Client: The target is arsenate reductase (glutathione/glutaredoxin) from Corynebacterium: MSTIYHNPQCSTSRNALAIMRERGEEPEVIKYLDTPPSKETLAELIDAAGLTVHEAIRTREQQYKDLGLSKDTPDDELLEAMVTHPRLIQRPIVVTDKGVRIPRPMDLINEIL

The starting design is a 75-residue minibinder: GEDEDVKLALRLIIEAERLLRKRVEKKEVSKSEKKRILKELRAKYIEKAKRQGGSEKVIKRVNNGFDDFEDDLLQ

A model of the two together, with the target as the first chain:
């Protein structure tokens, strides 16, 4: 079984879902803006994706600036900000039986399909 | 059909992203250089979509992909 943390308004997220379906997956689709993951789940996903917490934040969001976040913000505070302001979460997050990726670039998705 | 449009758009977007990353991962690429490269490659891949018989839906998908590349690379 596979899962995608999805934003239908994001072209990368839509493209990842399309690729998963072309490869025969029918993932569970989680609209994380409506149903954000827990802080613990998000931390596990980011670690499994091979990223630092800060690498998984959308730094161009106004909320990143408004909250005064930076590369020096401790991971726990970053994770808390991300789950309370889910627009901050980089997307999509793709989960398969082979692993987790935030496929930016999209070719990374091939590592777990 | 619709499936063929999606496949064409995805192929072009993935190819474009590979080329874009090669060009911006070279040394010392400024934000203004990234913007110039993005504009150049967007035009190239829109023309490529047209030459390969892509519908307006394909062109829209390619444009949306470049919008997201721009958002991602300029953060």
């Amino acid at each position: 079984m596979s899962t995608i943390y999805h934003n239908p308004q994001c072209s990368t997220s839509r493209n990842a879902l399309a690729i998963m379906r072309e490869r025969g997956e029918e993932p569970e689709v989680i609209k994380y803006l409506d149903t954000p993951p827990s802080k613990e789940t998000l931390a596990e996903l980011i670690d499994a994706a091979g990223l630092t917490v800060h690498e998984a934040i959308r730094t161009r969001e106004q909320q990143y600036k408004d909250l005064g976040l930076s590369k020096d913000t401790p991971d726990d505070e970053l994770l808390e900000a991300m789950v309370t302001h889910p627009r901050l979460i980089q997307r999509p997050i793709v989960v398969t039986d082979k692993g987790v990726r935030i496929p930016r670039p999209m070719d990374l998705i091939n590592e777990i399909l | 059909g619709e499936d063929e449009d999606v496949k064409l758009a995805l192929r072009l977007i993935i190819e474009a992203e590979r080329l874009l990353r090669k060009r911006v991962e070279k040394k010392e690429v400024s934000k203004s250089e990234k913007k110039r490269i993005l504009k150049e490659l967007r035009a190239k891949y829109i023309e490529k979509a047209k030459r390969q018989g892509g519908s307006e839906k394909v062109i829209k998908r390619v444009n949306n992909g470049f919008d997201d590349f721009e958002d991602d690379l300029l953060q």

Where do they meet?

Consultant: Binder helix 1 lies against target residues N15, I19, E22 and P105 through D107. Binder helix 3 and the tail after it reach the target's S11, T12, R104 and R58 through R60. These structures, and every binding change we discuss, are computed predictions rather than lab measurements.

Client: Binder R18, in helix 1, packs against target D107 and forms a salt bridge with it. Does R18A make this a weaker binder?

Consultant: Yes, it is predicted to be far weaker, so the starting design remains the current lead. No reliable binding arrangement emerges, perhaps because alanine is too short to support the contact with D107.

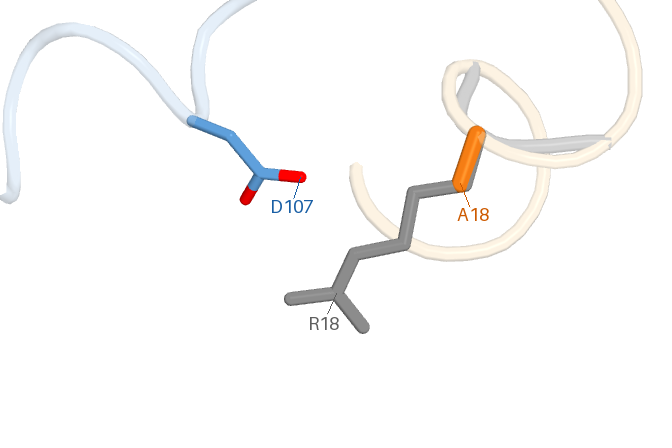
R18A laid onto the earlier pose, with the old side chain gray, the new one orange and target D107 blue. In every panel, a dashed line is a polar contact in that particular model; the text counts only contacts that most of the models share.

Client: Binder D68, in helix 3, hydrogen-bonds to target T12 and pairs with target R104. Where does D68E land relative to the current lead?

Consultant: Far below it in the predictions, with no convincing placement on the target. The charge is unchanged, so the extra carbon probably carries the carboxylate out of position.

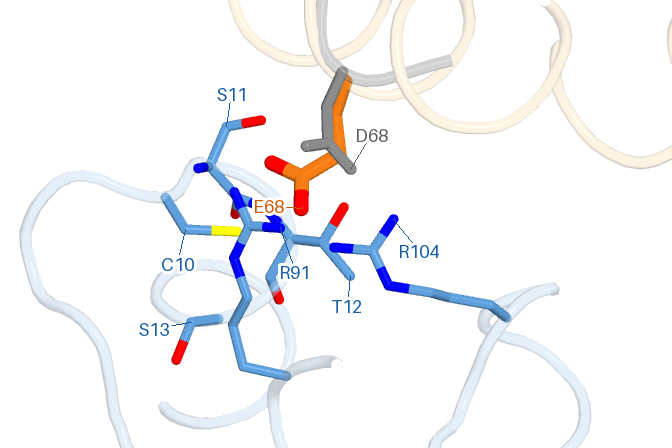
D68E laid onto the earlier pose, with target C10, S11, T12, S13, R91 and R104.

Client: Binder I14, in helix 1, rests against target M106. Does the I14L mutant lose or gain affinity?

Consultant: It gains predicted affinity and becomes the current lead. Leucine touches both I19 and M106 on the target, although binder K7 leaves target E22 and binder N64 loses its backbone hydrogen bond to target S11. Branching farther from the backbone may fit this hydrophobic patch better.

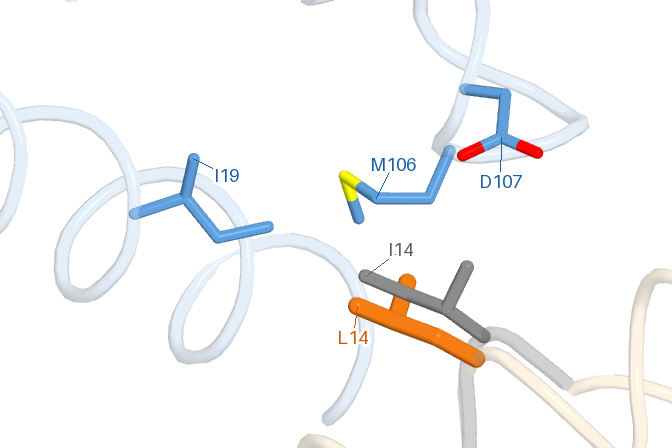
I14L with target I19, M106 and D107.

Client: Binder E17, in helix 1, sits against target P105 and hydrogen-bonds to the backbone of M106. Would you expect E17Q to destabilise the complex?

Consultant: Yes, the complex is likely much less stable. Glutamine keeps both contacts, and binder D68 even adds a hydrogen bond to the backbone of target T12, so the contacts don't explain the loss.

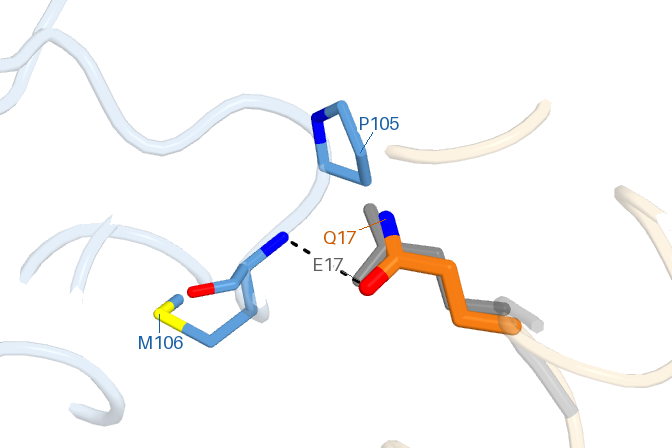
E17Q with target P105 and M106.

Client: Evaluate the effect on affinity of E17S, which replaces that same glutamate beside target P105 and M106.

Consultant: Predicted affinity increases, and E17S joins I14L in the current lead. Serine nestles against target M106 and D107, hydrogen-bonding to both backbones and to the D107 side chain. Binder L10, I13 and L14 gain packing against target A18, M106 and D107, respectively. A small side chain may let the helix settle closer, outweighing the salt bridges that binder R18 and D68 lose.

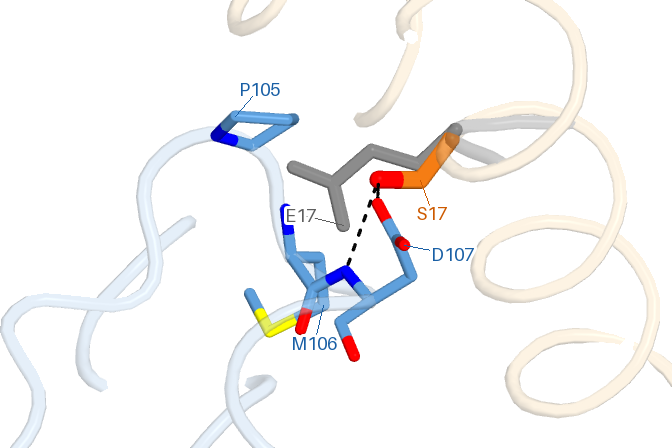
E17S with target P105, M106 and D107, the old binder laid onto the new pose.

Client: Binder F69, in helix 3, only grazes target M106. So if I introduce F69Y, does binding go down?

Consultant: No, predicted binding holds about steady, and the mutation isn't kept. Tyrosine lies against target P105 and M106, but the added contact brings no evident benefit.

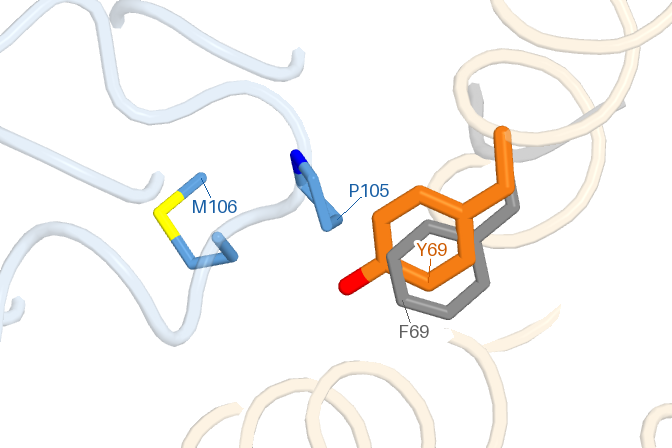
F69Y with target P105 and M106.

Client: Binder S17 hydrogen-bonds to target M106 and D107. Could you tell me whether S17Y weakens binding?

Consultant: Yes, the prediction is a much weaker binder, with no trustworthy bound structure. The aromatic ring probably cannot fit where serine tucks against the target's backbone.

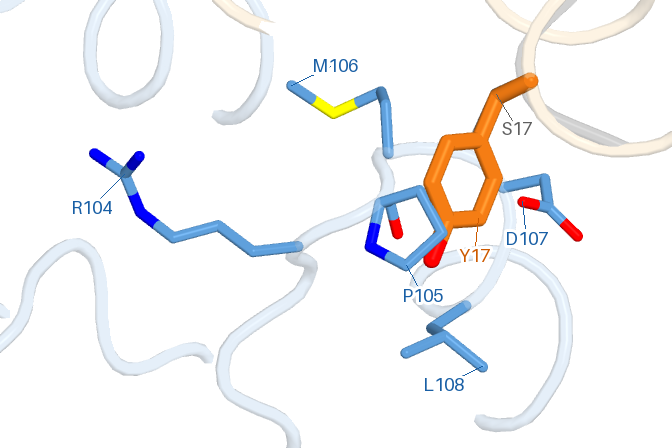
S17Y laid onto the earlier pose, with target R104 through L108.

Client: Binder G65, in helix 3, has no consistent contact with the target. Where does G65Q land against the current lead?

Consultant: Above it in predicted binding, so G65Q is carried forward with I14L and E17S. Glutamine hydrogen-bonds to target T12 and N15, apparently spanning a gap that glycine leaves open. It may also steady the helix. Elsewhere, binder D71 gains a salt bridge to target R60, while binder D68 loses a hydrogen bond to target S11.

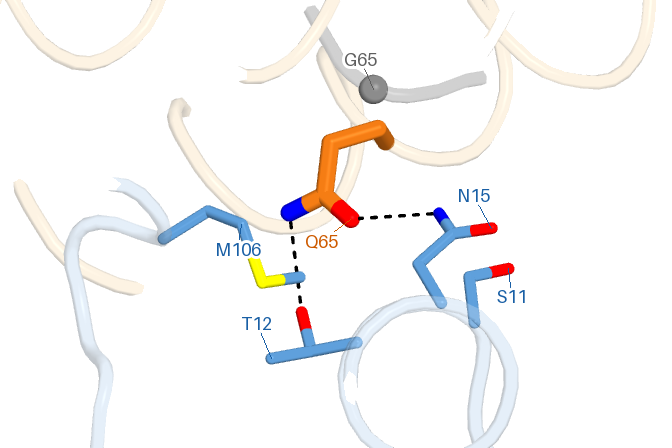
G65Q with target S11, T12, N15 and M106.

Client: Back at binder S17, tucked against target M106 and D107, does S17D lose or gain affinity?

Consultant: It loses predicted affinity. Aspartate touches target P105 and keeps the M106 backbone bond, but gives up the bonds to D107. Contacts shift nearby too, with binder R18 replacing R21 as the salt-bridge partner of target D107. A carboxylate is probably a poor substitute for a hydroxyl beside that acidic residue.

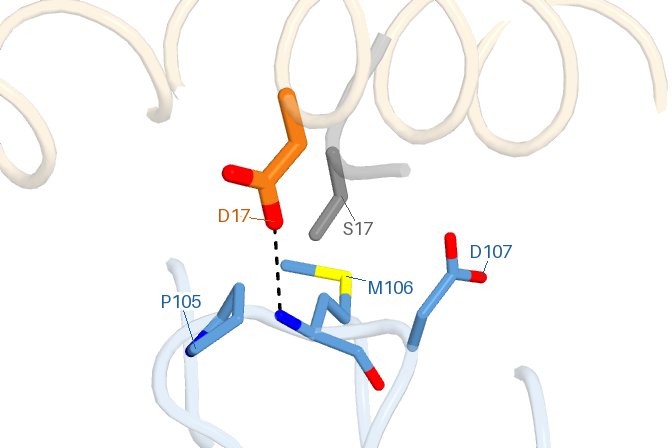
S17D with target P105, M106 and D107.

Client: Binder Q65 hydrogen-bonds to target T12 and N15. Would you expect Q65V to destabilise the complex?

Consultant: Yes, the complex is likely destabilised. Valine merely brushes target N15, and its short, nonpolar side chain can make neither bond. Binder D68 regains its bond to target S11, which seems insufficient to compensate.

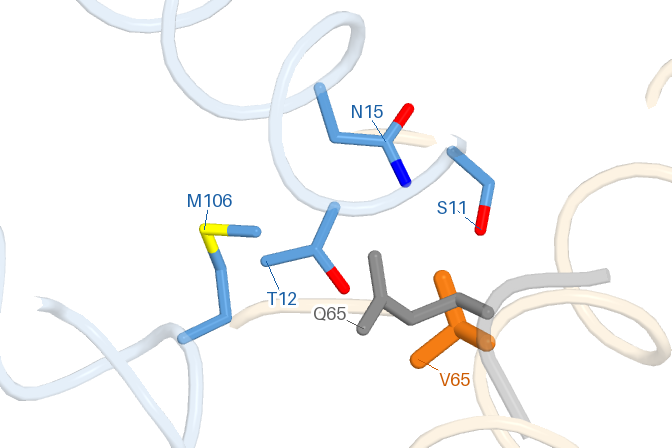
Q65V with target S11, T12, N15 and M106.

Client: Binder N64, in helix 3, makes only glancing contact with target S11. How does N64Q affect affinity?

Consultant: It has no discernible effect on computed affinity, so N64 stays. The longer amide hydrogen-bonds to target R14, but that may simply replace a bond to water.

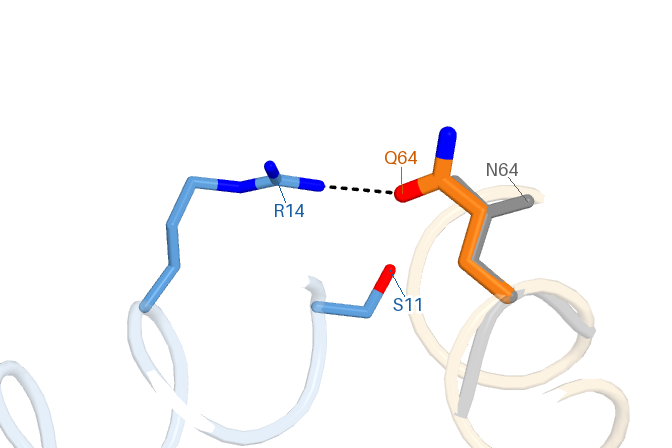
N64Q with target S11 and R14.

Client: Binder D68 now hydrogen-bonds to both the backbone and side chain of target T12. If I introduce D68K, does binding go down?

Consultant: Yes, predicted binding drops sharply. The binder adopts a different pose, where the lysine only skims the target's G68 and S70. As with glutamate, a longer side chain probably cannot reproduce aspartate's fit at target T12, and here the charge is reversed too.

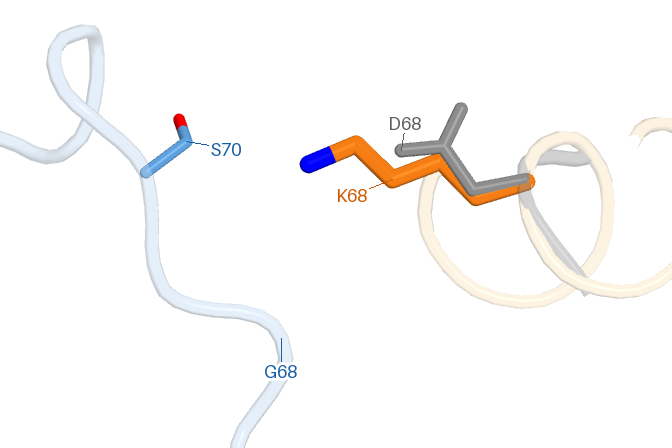
D68K with target G68 and S70, the old binder laid onto the new pose.

Client: Binder R21, in helix 1, lies along target P105 and L108 and forms a salt bridge with D107. Is the R21M mutant a weaker binder?

Consultant: Yes, it is modelled as weaker. Methionine retains only the P105 contact, suggesting that arginine's charge and reach are useful here.

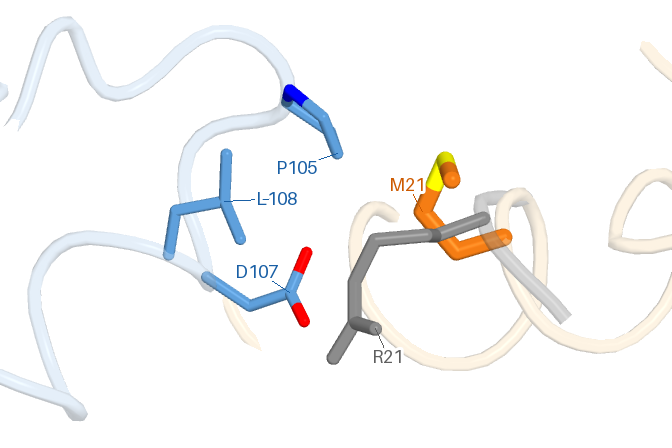
R21M with target P105, D107 and L108.

Client: Binder L14 packs against target I19, M106 and D107. Where does L14F stand relative to the current lead?

Consultant: Below it, according to the prediction. Phenylalanine contacts target D107 and N110 and leaves I19 and M106. The ring seems too bulky for the hydrophobic spot that leucine fills.

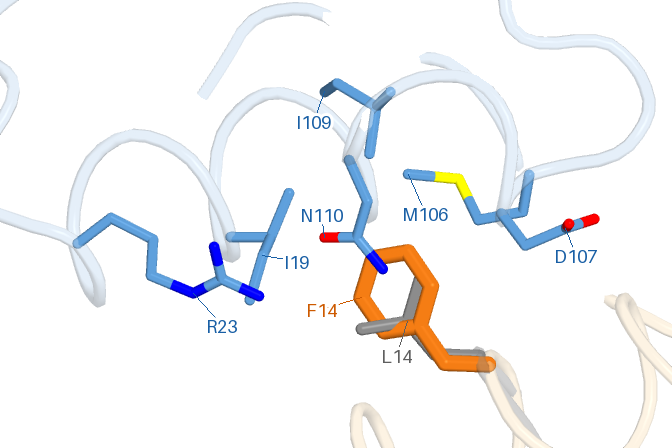
L14F with target I19, R23, M106, D107, I109 and N110.

Client: Given binder N64's faint contact with target S11, does N64D lose or gain affinity?

Consultant: Neither gain nor loss is predicted, and the current lead stands. Aspartate only grazes target S11 and R14, probably too loosely for its charge to help.

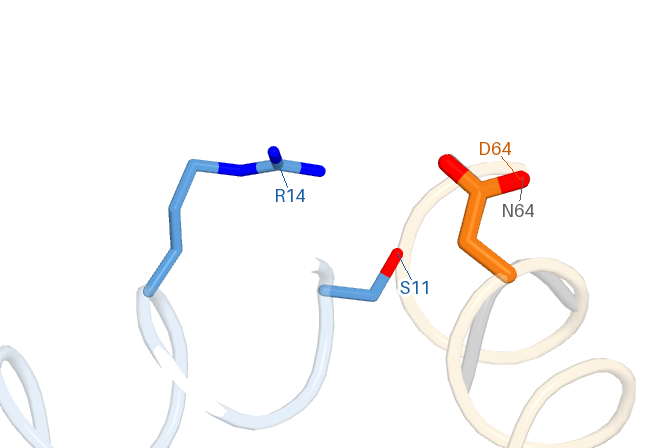
N64D with target S11 and R14.

Client: Binder D3, in helix 1, makes no lasting target contact. Would you expect D3K to destabilise the complex?

Consultant: No, stability likely stays about the same, and the mutation isn't adopted. Lysine finds no steady partner either, which may be why the charge reversal is tolerated.

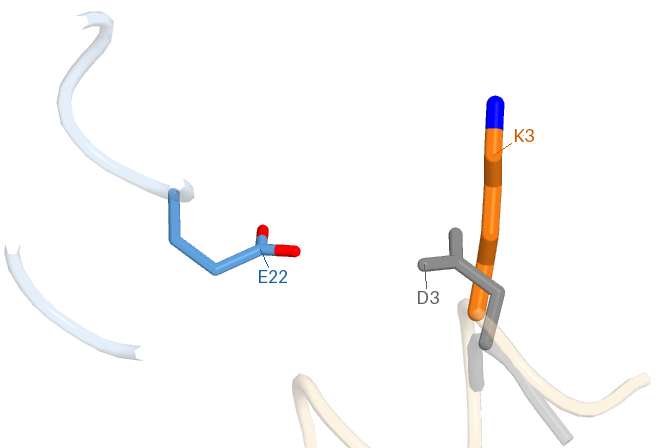
D3K with target E22.

Client: Binder R61, in helix 3, hydrogen-bonds to target N15. Evaluate the effect of R61H on affinity.

Consultant: Predicted affinity decreases, so R61 stays. Histidine also hydrogen-bonds to N15, leaving the decline unexplained by the contacts.

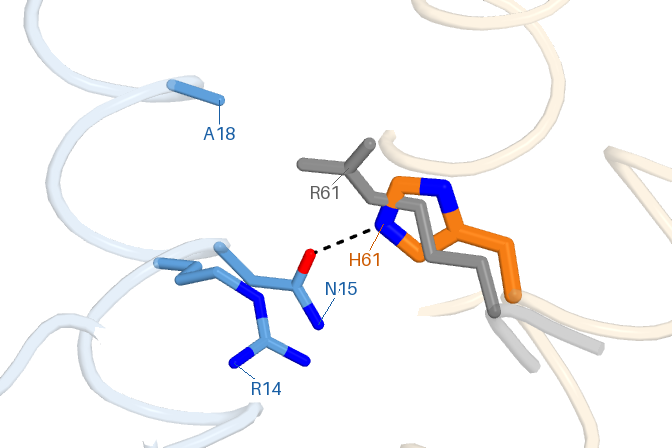
R61H with target R14, N15 and A18.

Client: Which design comes out best overall?

Consultant: The one carrying I14L, E17S and G65Q. Its interface is confidently modelled, and its predicted binding is far better than the starting design's: GEDEDVKLALRLILEASRLLRKRVEKKEVSKSEKKRILKELRAKYIEKAKRQGGSEKVIKRVNNQFDDFEDDLLQ

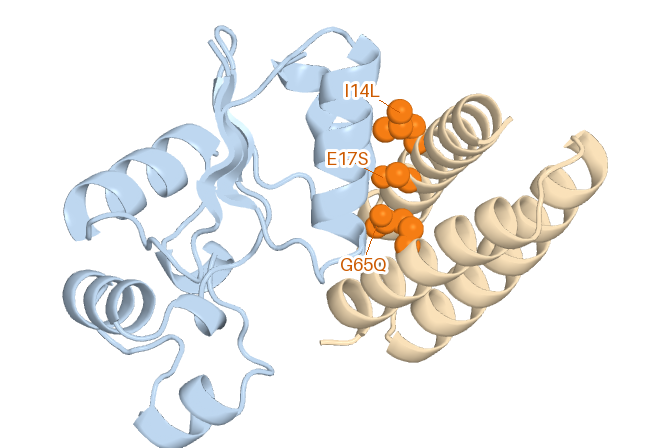
The whole final complex, with the target pale blue, the binder pale orange and the I14L, E17S and G65Q side chains as orange spheres.

Client: So what does this target want from a binder?

Consultant: On binder helix 1, the predictions favor a close fit against target I19 and P105 through L108. That means leucine at 14 for the hydrophobic patch, flanked by L10 and I13, and a small serine at 17 to bond with the target's backbone. Arginines at 18 and 21 are favored beside target D107.

On binder helix 3, they favor polar side chains of suitable length: arginine at 61 for target N15, glutamine at 65 for target T12 and N15, and aspartate at 68 for target T12. Binder D71 and D72 pair with target R60 and R104, though no mutant tests them. Binder positions 3, 64 and 69 tolerate the mutations tried without benefiting, so an extra contact alone is no promise of improvement.

The predictions argue against aromatic bulk at binder positions 14 and 17, glutamine or an acid at 17, and a longer or positive side chain at 68. They also disfavor trading the long polar side chains at 18, 21, 61 and 65 for shorter or nonpolar ones.